# Side-chain swaps in a minibinder against a Burkholderiales DNA-binding protein

The target is a DNA-binding protein from Burkholderiales.

Target sequence: MNTFTLTSSFAPESTQPRHDANASPYATAAQTVAVLRSGAQYRRERMDAADMITTDEAATLAGTTRVTINAWIKSGRCIGVSHLRRGFKLPRWQFEPAIWPALQPVAMQLGTPDGWQLLAFLESPATALDGQTPRAALEQGAPLDRIVALATAEAH

Starting binder sequence: LEGVPTESDLIAYMVKILIRIDKKYGINPPIFAYIAMRIEKIAKKYGKKLKKAKSYAEMQRILQEMIREFKRFMEKFLARQGMKVSGFFPN

The two are predicted to dock like this:
Amino acid sequence: MNTFTLTSSFAPESTQPRHDANASPYATAAQTVAVLRSGAQYRRERMDAADMITTDEAATLAGTTRVTINAWIKSGRCIGVSHLRRGFKLPRWQFEPAIWPALQPVAMQLGTPDGWQLLAFLESPATALDGQTPRAALEQGAPLDRIVALATAEAH
Amino acid sequence: LEGVPTESDLIAYMVKILIRIDKKYGINPPIFAYIAMRIEKIAKKYGKKLKKAKSYAEMQRILQEMIREFKRFMEKFLARQGMKVSGFFPN
């Protein structure tokens, strides 16, 4: 009769079995802080990585203006990431001939202007790519349509 | 209205699910970082809705909506890694 419901999942911890903190539906405060700090630290470090350039540098690399780069970031057409109040950083490799043609089709399929999502897509291994990242696959000559299909599958 | 989960409670709930999945599969660091960011955004969204709830029934509906949104996101986002994660969520 008394099965755990969504309400019981948010009940005070004193109503849980007294012996196993792992049975709690809640992470501890320490676990929660550690996860959030780890994510924030990763985002800071990723923005500081050697491959990350400013909007001015990206404009030069892409043969365009800083205003155009900002517009592309806001519309999700290229990768630009920020964290807290730091300005945008852009991975320079997205402008490489092997990768750049895939950016707009992939972003279109993902439907999301979030630069972190687009970056995570290109940098995360996929089983459909035999454990390669989409970036690595494109650099090795994978067909753009194969990478776009992967983005379509993620969006749905 | 008493016993309303705070934004921190919502984060702790979703983080528990994340660390259980990470323990089983080992989530790639860029994916882990993105999920952590999404948890914060989802918790903020539903925390605001919970502050406006006028009844226990409305609170329950908001919490169920949050769980469904988080589950759908995690299932779709981790499918690329071959991870089957539906079993980590309540029915």

All structures and outcomes here come from computation, and none is a laboratory measurement.

## Mutant 1: A12->V

The starting binder is the first template, meaning the best design so far. Its A12, in helix 1, rests against target Y26 and shares a backbone hydrogen bond with target A27.

Valine is predicted to be tolerated, with no gain, so the template keeps alanine. V12 preserves these interactions and also reaches target T32. The hydrogen bond needs only backbone atoms, which may explain why the side chain can vary.

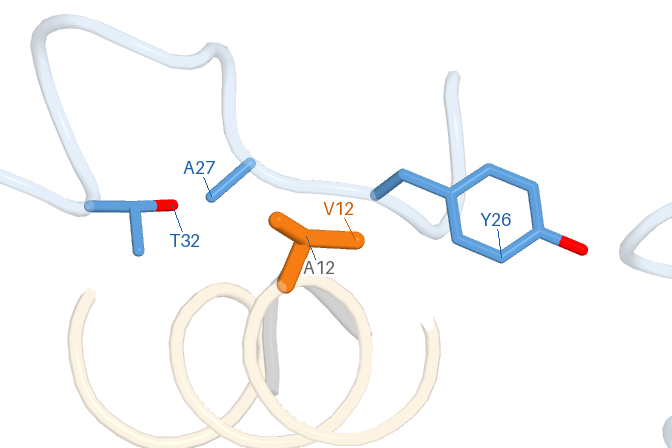
Binder swap A12->V, with the old side chain in gray, the new one in orange and target Y26, A27 and T32 in blue. Throughout, dashed lines are the polar contacts of just the one model drawn; only those that persist from model to model count as bonds in the text.

## Mutant 2: Y13->L

Next along helix 1, binder Y13 lies against target F10, P25 and Y26.

Predicted binding hardly changes with leucine, and the template stands. L13 holds target P25 and Y26 but trades F10 for L6. Binder P90 also meets target L6, while binder L10 leaves target F10. These hydrophobic gains and losses may cancel.

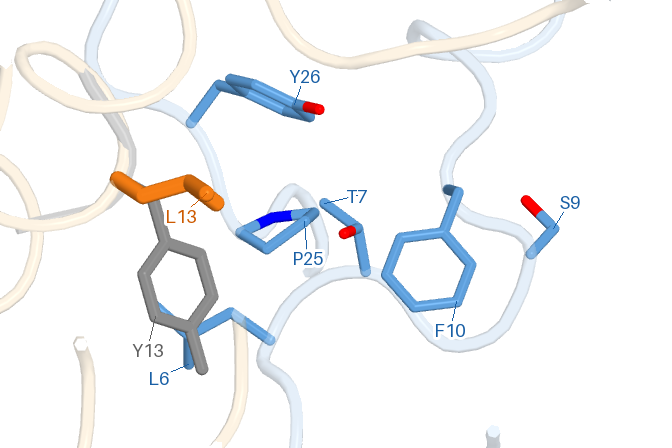
Binder swap Y13->L beside target L6, F10, P25 and Y26.

## Mutant 3: Y34->W

In helix 2, binder Y34 contacts target W116 and Q117.

The larger ring is predicted to be tolerated but is not carried forward. W34 keeps both partners and adds target A120, while binder R80 picks up target A126. There seems to be room for tryptophan, but little reward for its extra surface.

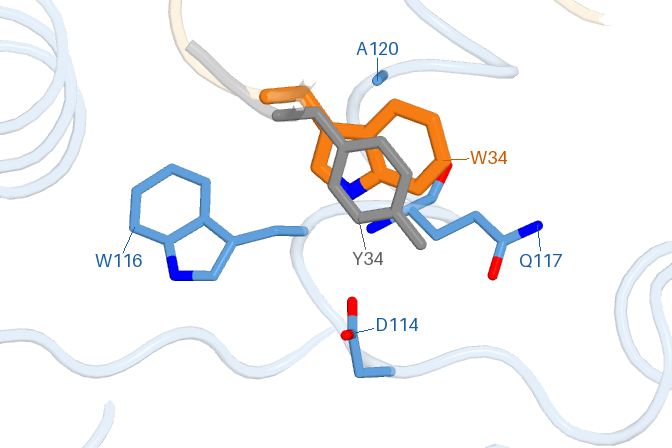
Binder swap Y34->W with target D114, W116, Q117 and A120.

## Mutant 4: L10->Y

Binder L10, in helix 1, sits against the ring of target F10.

The prediction for tyrosine is neutral, so leucine stays. Y10 finds no lasting partner on the target, and binder L63 also loses touch with target F10. Other binder residues surround that ring and may cushion the loss.

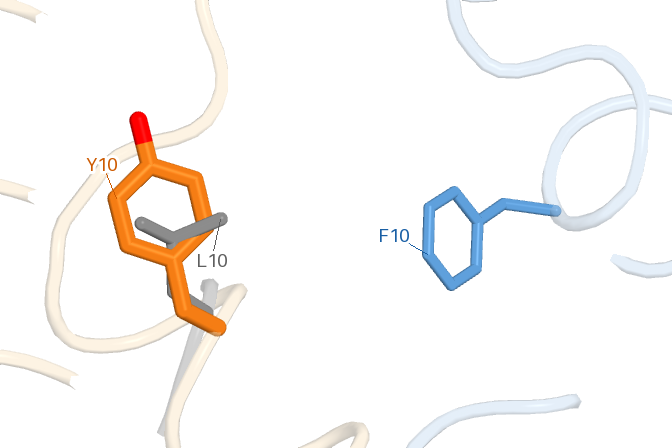
Binder swap L10->Y near target F10.

## Mutant 5: A12->L

This swap puts a longer side chain on binder position 12, where alanine touches target Y26 and bonds to the backbone of A27.

Leucine is predicted to be tolerated, leaving the template unchanged. Like valine, it retains both interactions and adds target T32; elsewhere, binder R80 loses its packing against target E154. The two swaps suggest that reaching T32 from here is worth little.

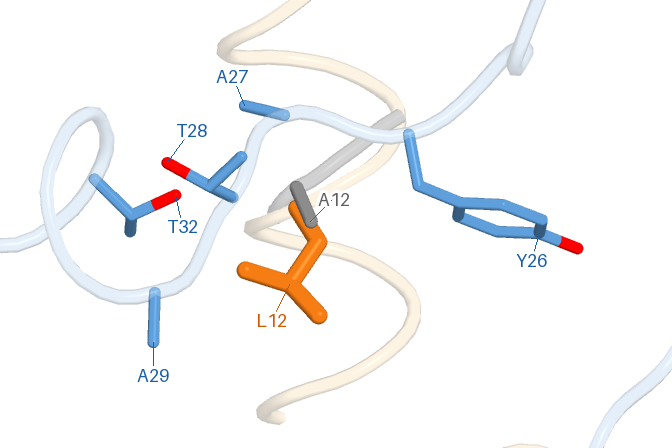
Binder swap A12->L alongside target Y26, A27, T28, A29 and T32.

## Mutant 6: N28->P

Binder N28 lies in the loop leading into helix 2, where it touches target P125.

Proline is predicted to be advantageous, and this mutant becomes the template. P28 still meets target P125, and new contacts appear along helix 2: binder P30 with target E123, binder A33 with target G39, and a hydrogen bond from binder Y34 to target Q117. Proline restricts backbone rotation, so it may steady the loop and help seat the following helix.

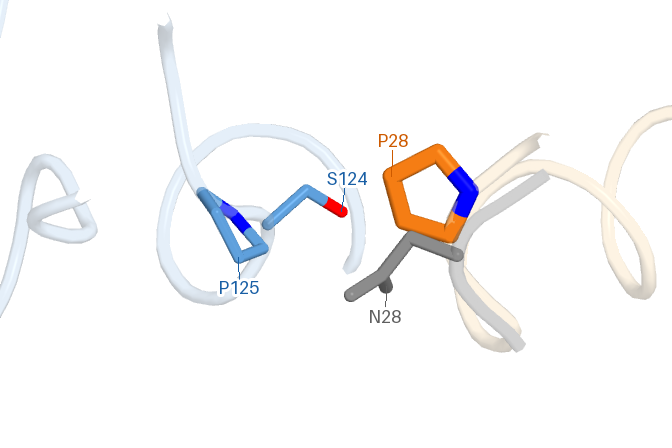
Binder swap N28->P next to target S124 and P125.

## Mutant 7: F32->N

In the template, now carrying P28, F32 of helix 2 leans on target V35.

Asparagine is predicted to weaken binding and is set aside. N32 only grazes V35. Binder P28, P29 and P30 lose their respective contacts with target P125, Y42 and A120, although binder Y34 gains A120. A small polar amide probably cannot fill the space of the phenyl ring.

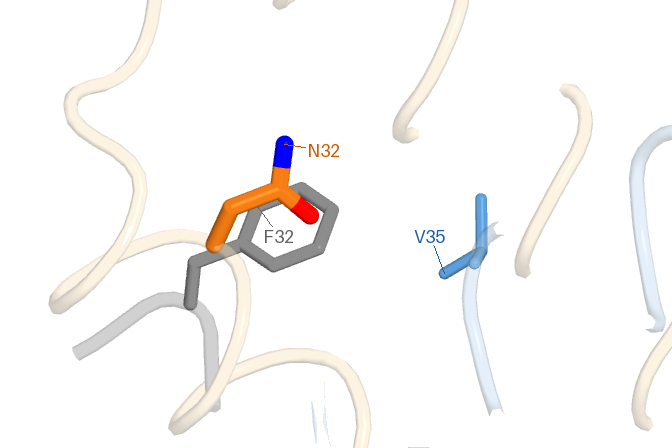
Binder swap F32->N near target V35.

## Mutant 8: F32->V

The same binder ring, F32 against target V35, now gives way to a small hydrophobic side chain.

This swap is predicted to be damaging, so F32 remains. V32 makes no persistent contact with the target, and binder P28, P29 and P30 lose the same partners as with asparagine. Binder Y34 and R80 gain target A120 and A126, respectively. Hydrophobicity alone seems insufficient: the ring's size or shape may support the start of helix 2.

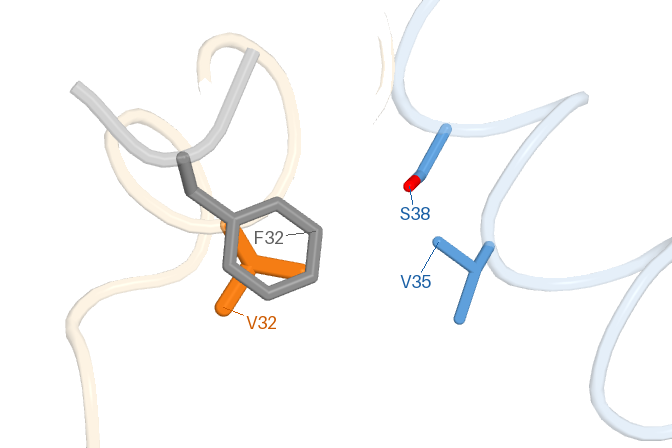
Binder swap F32->V with target V35 and S38.

## Mutant 9: F77->L

Binder F77, in helix 3, rests on target Q117.

Leucine is predicted to strengthen binding and joins P28 in the template. L77 only brushes Q117, while binder P28 gains target S124 and binder R80 gains target A153. Target E154 loses its contact with binder K76 and its salt bridge with R80, and binder L63 leaves target L6. These contacts do not clearly explain the gain; perhaps the smaller side chain lets its neighbors settle better.

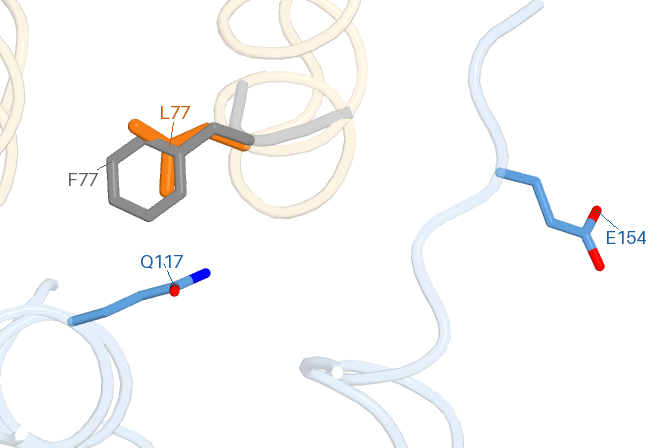
Binder swap F77->L with target Q117 and E154.

## Mutant 10: Q64->Y

Binder Q64, in helix 3, touches target L6 in the starting design but has no regular partner in the current template.

Tyrosine makes no appreciable difference to predicted binding and is not adopted. Y64 does not engage the target either, which probably accounts for the result.

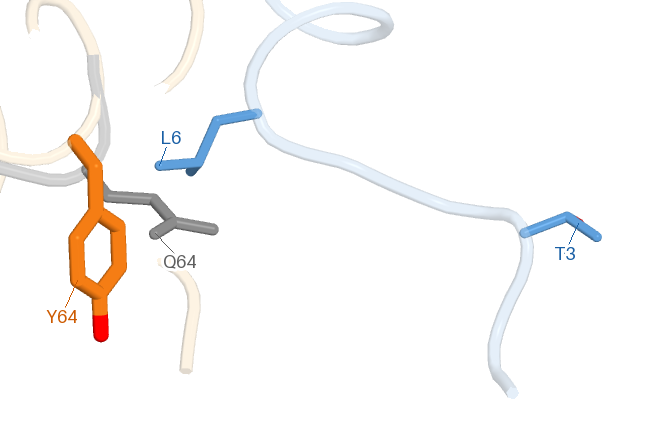
Binder swap Q64->Y with target T3 and L6.

## Mutant 11: Q60->T

One turn earlier in helix 3, binder Q60 contacts target T7.

Threonine is predicted to be tolerated, and the template keeps glutamine. The shorter T60 falls away from T7, binder M66 loses target F10, and binder R80 loses target A153. The contact with T7 appears to contribute little.

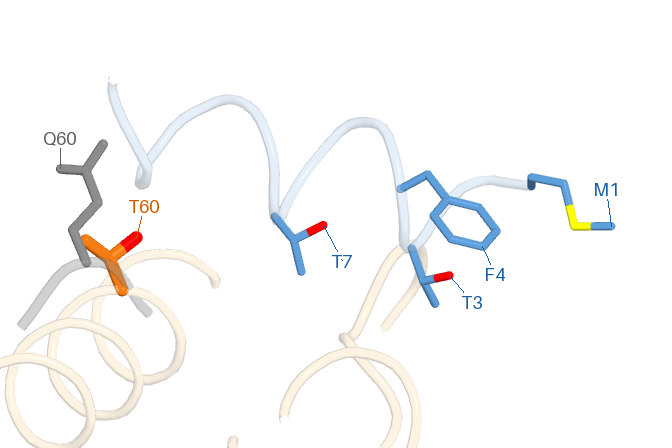
Binder swap Q60->T with target M1, T3, F4 and T7.

## Mutant 12: Y34->L

In the current template, Y34 lies against target W116 and Q117 and forms a hydrogen bond with Q117.

With leucine, binding is predicted to weaken, so tyrosine stays. L34 touches both residues but lacks the hydrogen bond, and binder R80 loses its packing against target A151. The missing bond could be responsible, as could the loss of a flat aromatic face, which the tolerated tryptophan preserves.

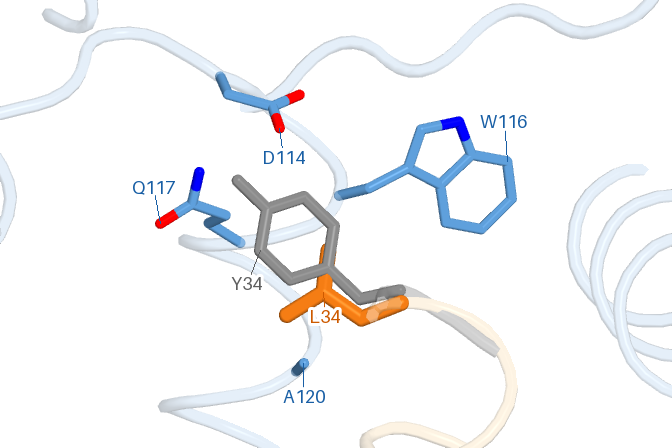
Binder swap Y34->L beside target D114, W116, Q117 and A120.

## Mutant 13: L18->M

Binder L18, in helix 1, makes only glancing contact with target V35.

Methionine comes out neutral in the prediction, and the template is unchanged. The longer M18 does settle against V35, and binder L63 regains target L6, but binder P28 loses target P125. The added packing may be too modest to matter, or offset by that loss.

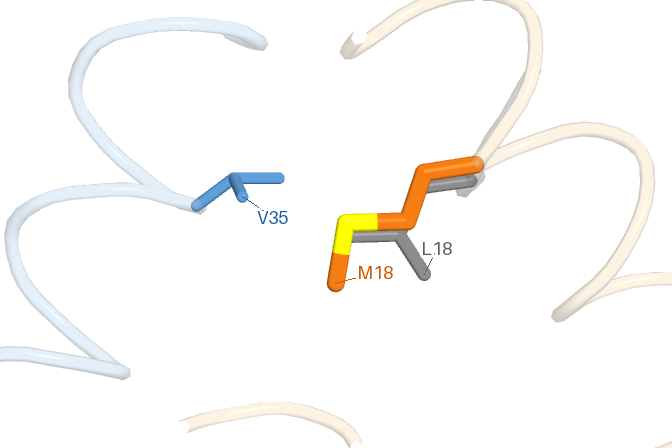
Binder swap L18->M near target V35.

## Mutant 14: K76->M

In helix 3 of the template, K76 just skims target A153 and A155.

Removing its charge is predicted to be tolerated, though without a benefit to carry forward. M76 remains at the fringe of A153, while binder L63 picks up target L6. Neither side chain seems engaged enough for its chemistry to count.

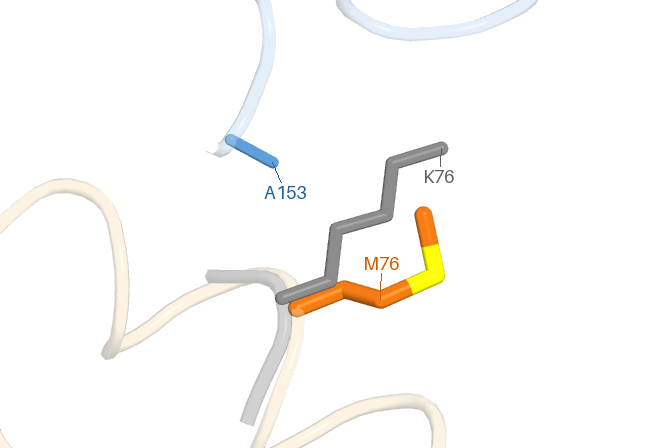
Binder swap K76->M near target A153.

## Mutant 15: L63->F

Binder L63, in helix 3, belongs to the hydrophobic cluster around target F10.

Predicted binding is about level with phenylalanine, so the template retains leucine. F63 still meets F10, but the binder sits differently, and its L10, Y13 and M66 all lose that ring. Binder G87 gains a backbone hydrogen bond to target S14, and binder P90 reaches target P12. The bulkier residue seems to exchange one arrangement for a comparable one.

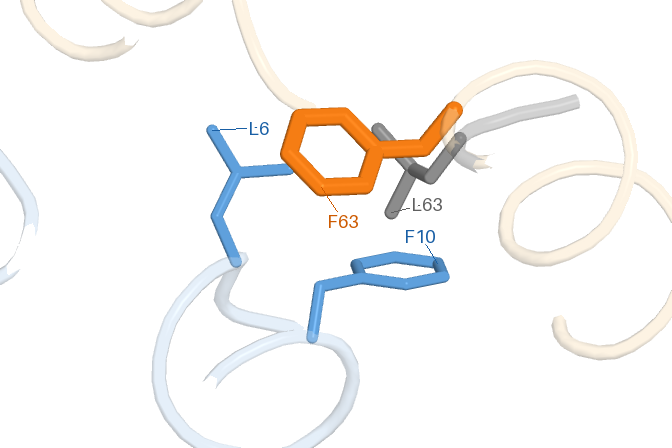
Binder swap L63->F beside target L6 and F10.

## Mutant 16: Y13->L

This swap returns on the template containing P28 and L77, where Y13 still contacts target F10, P25 and Y26.

Once again leucine is predicted to be tolerated and is not kept. L13 holds P25 and Y26, but target F10 loses contact with it and with binder L10, M66 and I67. Close coverage of F10 therefore appears less important than its many neighbors suggest.

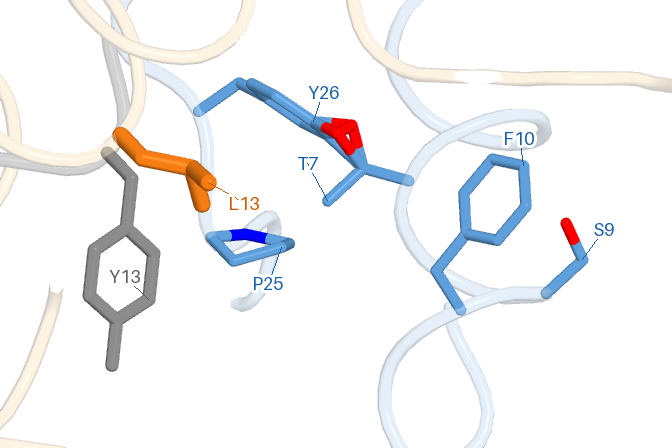
Binder swap Y13->L with target T7, S9, F10, P25 and Y26.

## Mutant 17: Y34->F

This swap removes only the hydroxyl from binder Y34, which touches target W116 and Q117 and hydrogen-bonds to the latter.

Binding is predicted to stay much the same, and Y34 remains in the template. F34 keeps both packing partners without the hydrogen bond. Leucine lacks that bond too but fares worse, so the aromatic ring is the likelier requirement.

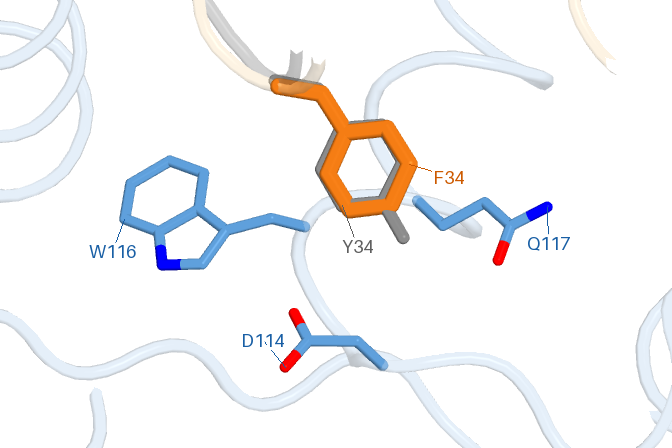
Binder swap Y34->F alongside target D114, W116 and Q117.

## Mutant 18: Q60->V

Binder Q60, which rests against target T7, is replaced by a short nonpolar residue.

Valine is predicted to be tolerated, and the template stays as it is. V60 loses T7, binder R80 leaves target A153, and binder A79 meets target E154. Polar threonine and nonpolar valine behave alike, suggesting that this position makes few demands.

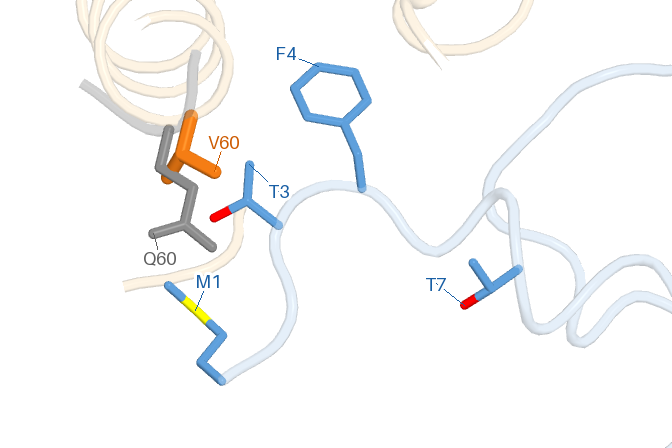
Binder swap Q60->V with target M1, T3, F4 and T7.

## The resulting design: N28->P and F77->L

The best design overall is mutant 9, which carries N28->P and F77->L. It is predicted to be far better than the starting binder, and its interface is modelled with confidence.

Final binder sequence: LEGVPTESDLIAYMVKILIRIDKKYGIPPPIFAYIAMRIEKIAKKYGKKLKKAKSYAEMQRILQEMIREFKRFMEKLLARQGMKVSGFFPN

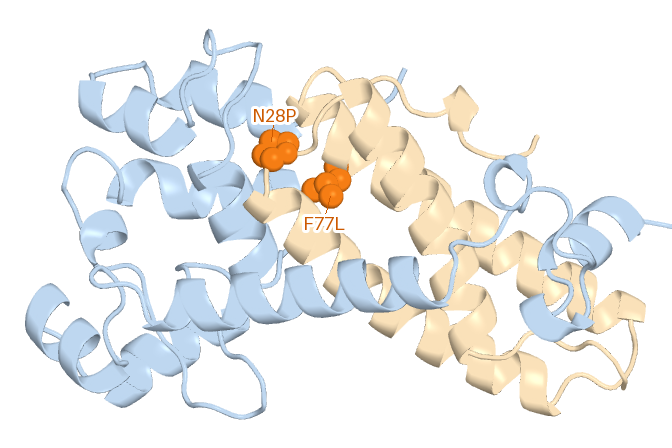
The whole final complex, with the target in pale blue, the binder in pale orange and the side chains from N28->P and F77->L as orange spheres.

## What this target wants from a binder

The predictions favor a largely hydrophobic interface. On helix 1, binder I11, V15 and I19 cover the target helix around T32 and V35, while binder A12 and K16 hydrogen-bond to the target backbone between A21 and A27. On helix 2, binder P29, P30 and A33 meet target Y42, and binder M37 meets target R43 and W116. On helix 3, binder R80 lies against target L110 and F121 and bonds to the backbone of A151. Apart from A12, these positions are not varied, so their roles rest on the modelled structure alone.

The clearest predicted preferences are proline at binder position 28, phenylalanine at 32 against target V35, an aromatic ring at 34 against target W116 and Q117, and leucine over phenylalanine at 77. Binder positions 10, 12, 13, 18, 60, 63, 64 and 76 accept the swaps tried without gaining from them.

The predictions argue against shrinking binder F32, whether to a polar or a nonpolar residue, and against replacing the ring at 34 with leucine. They also caution against judging a swap by its own contacts, since both advantageous swaps add contacts only at other binder residues.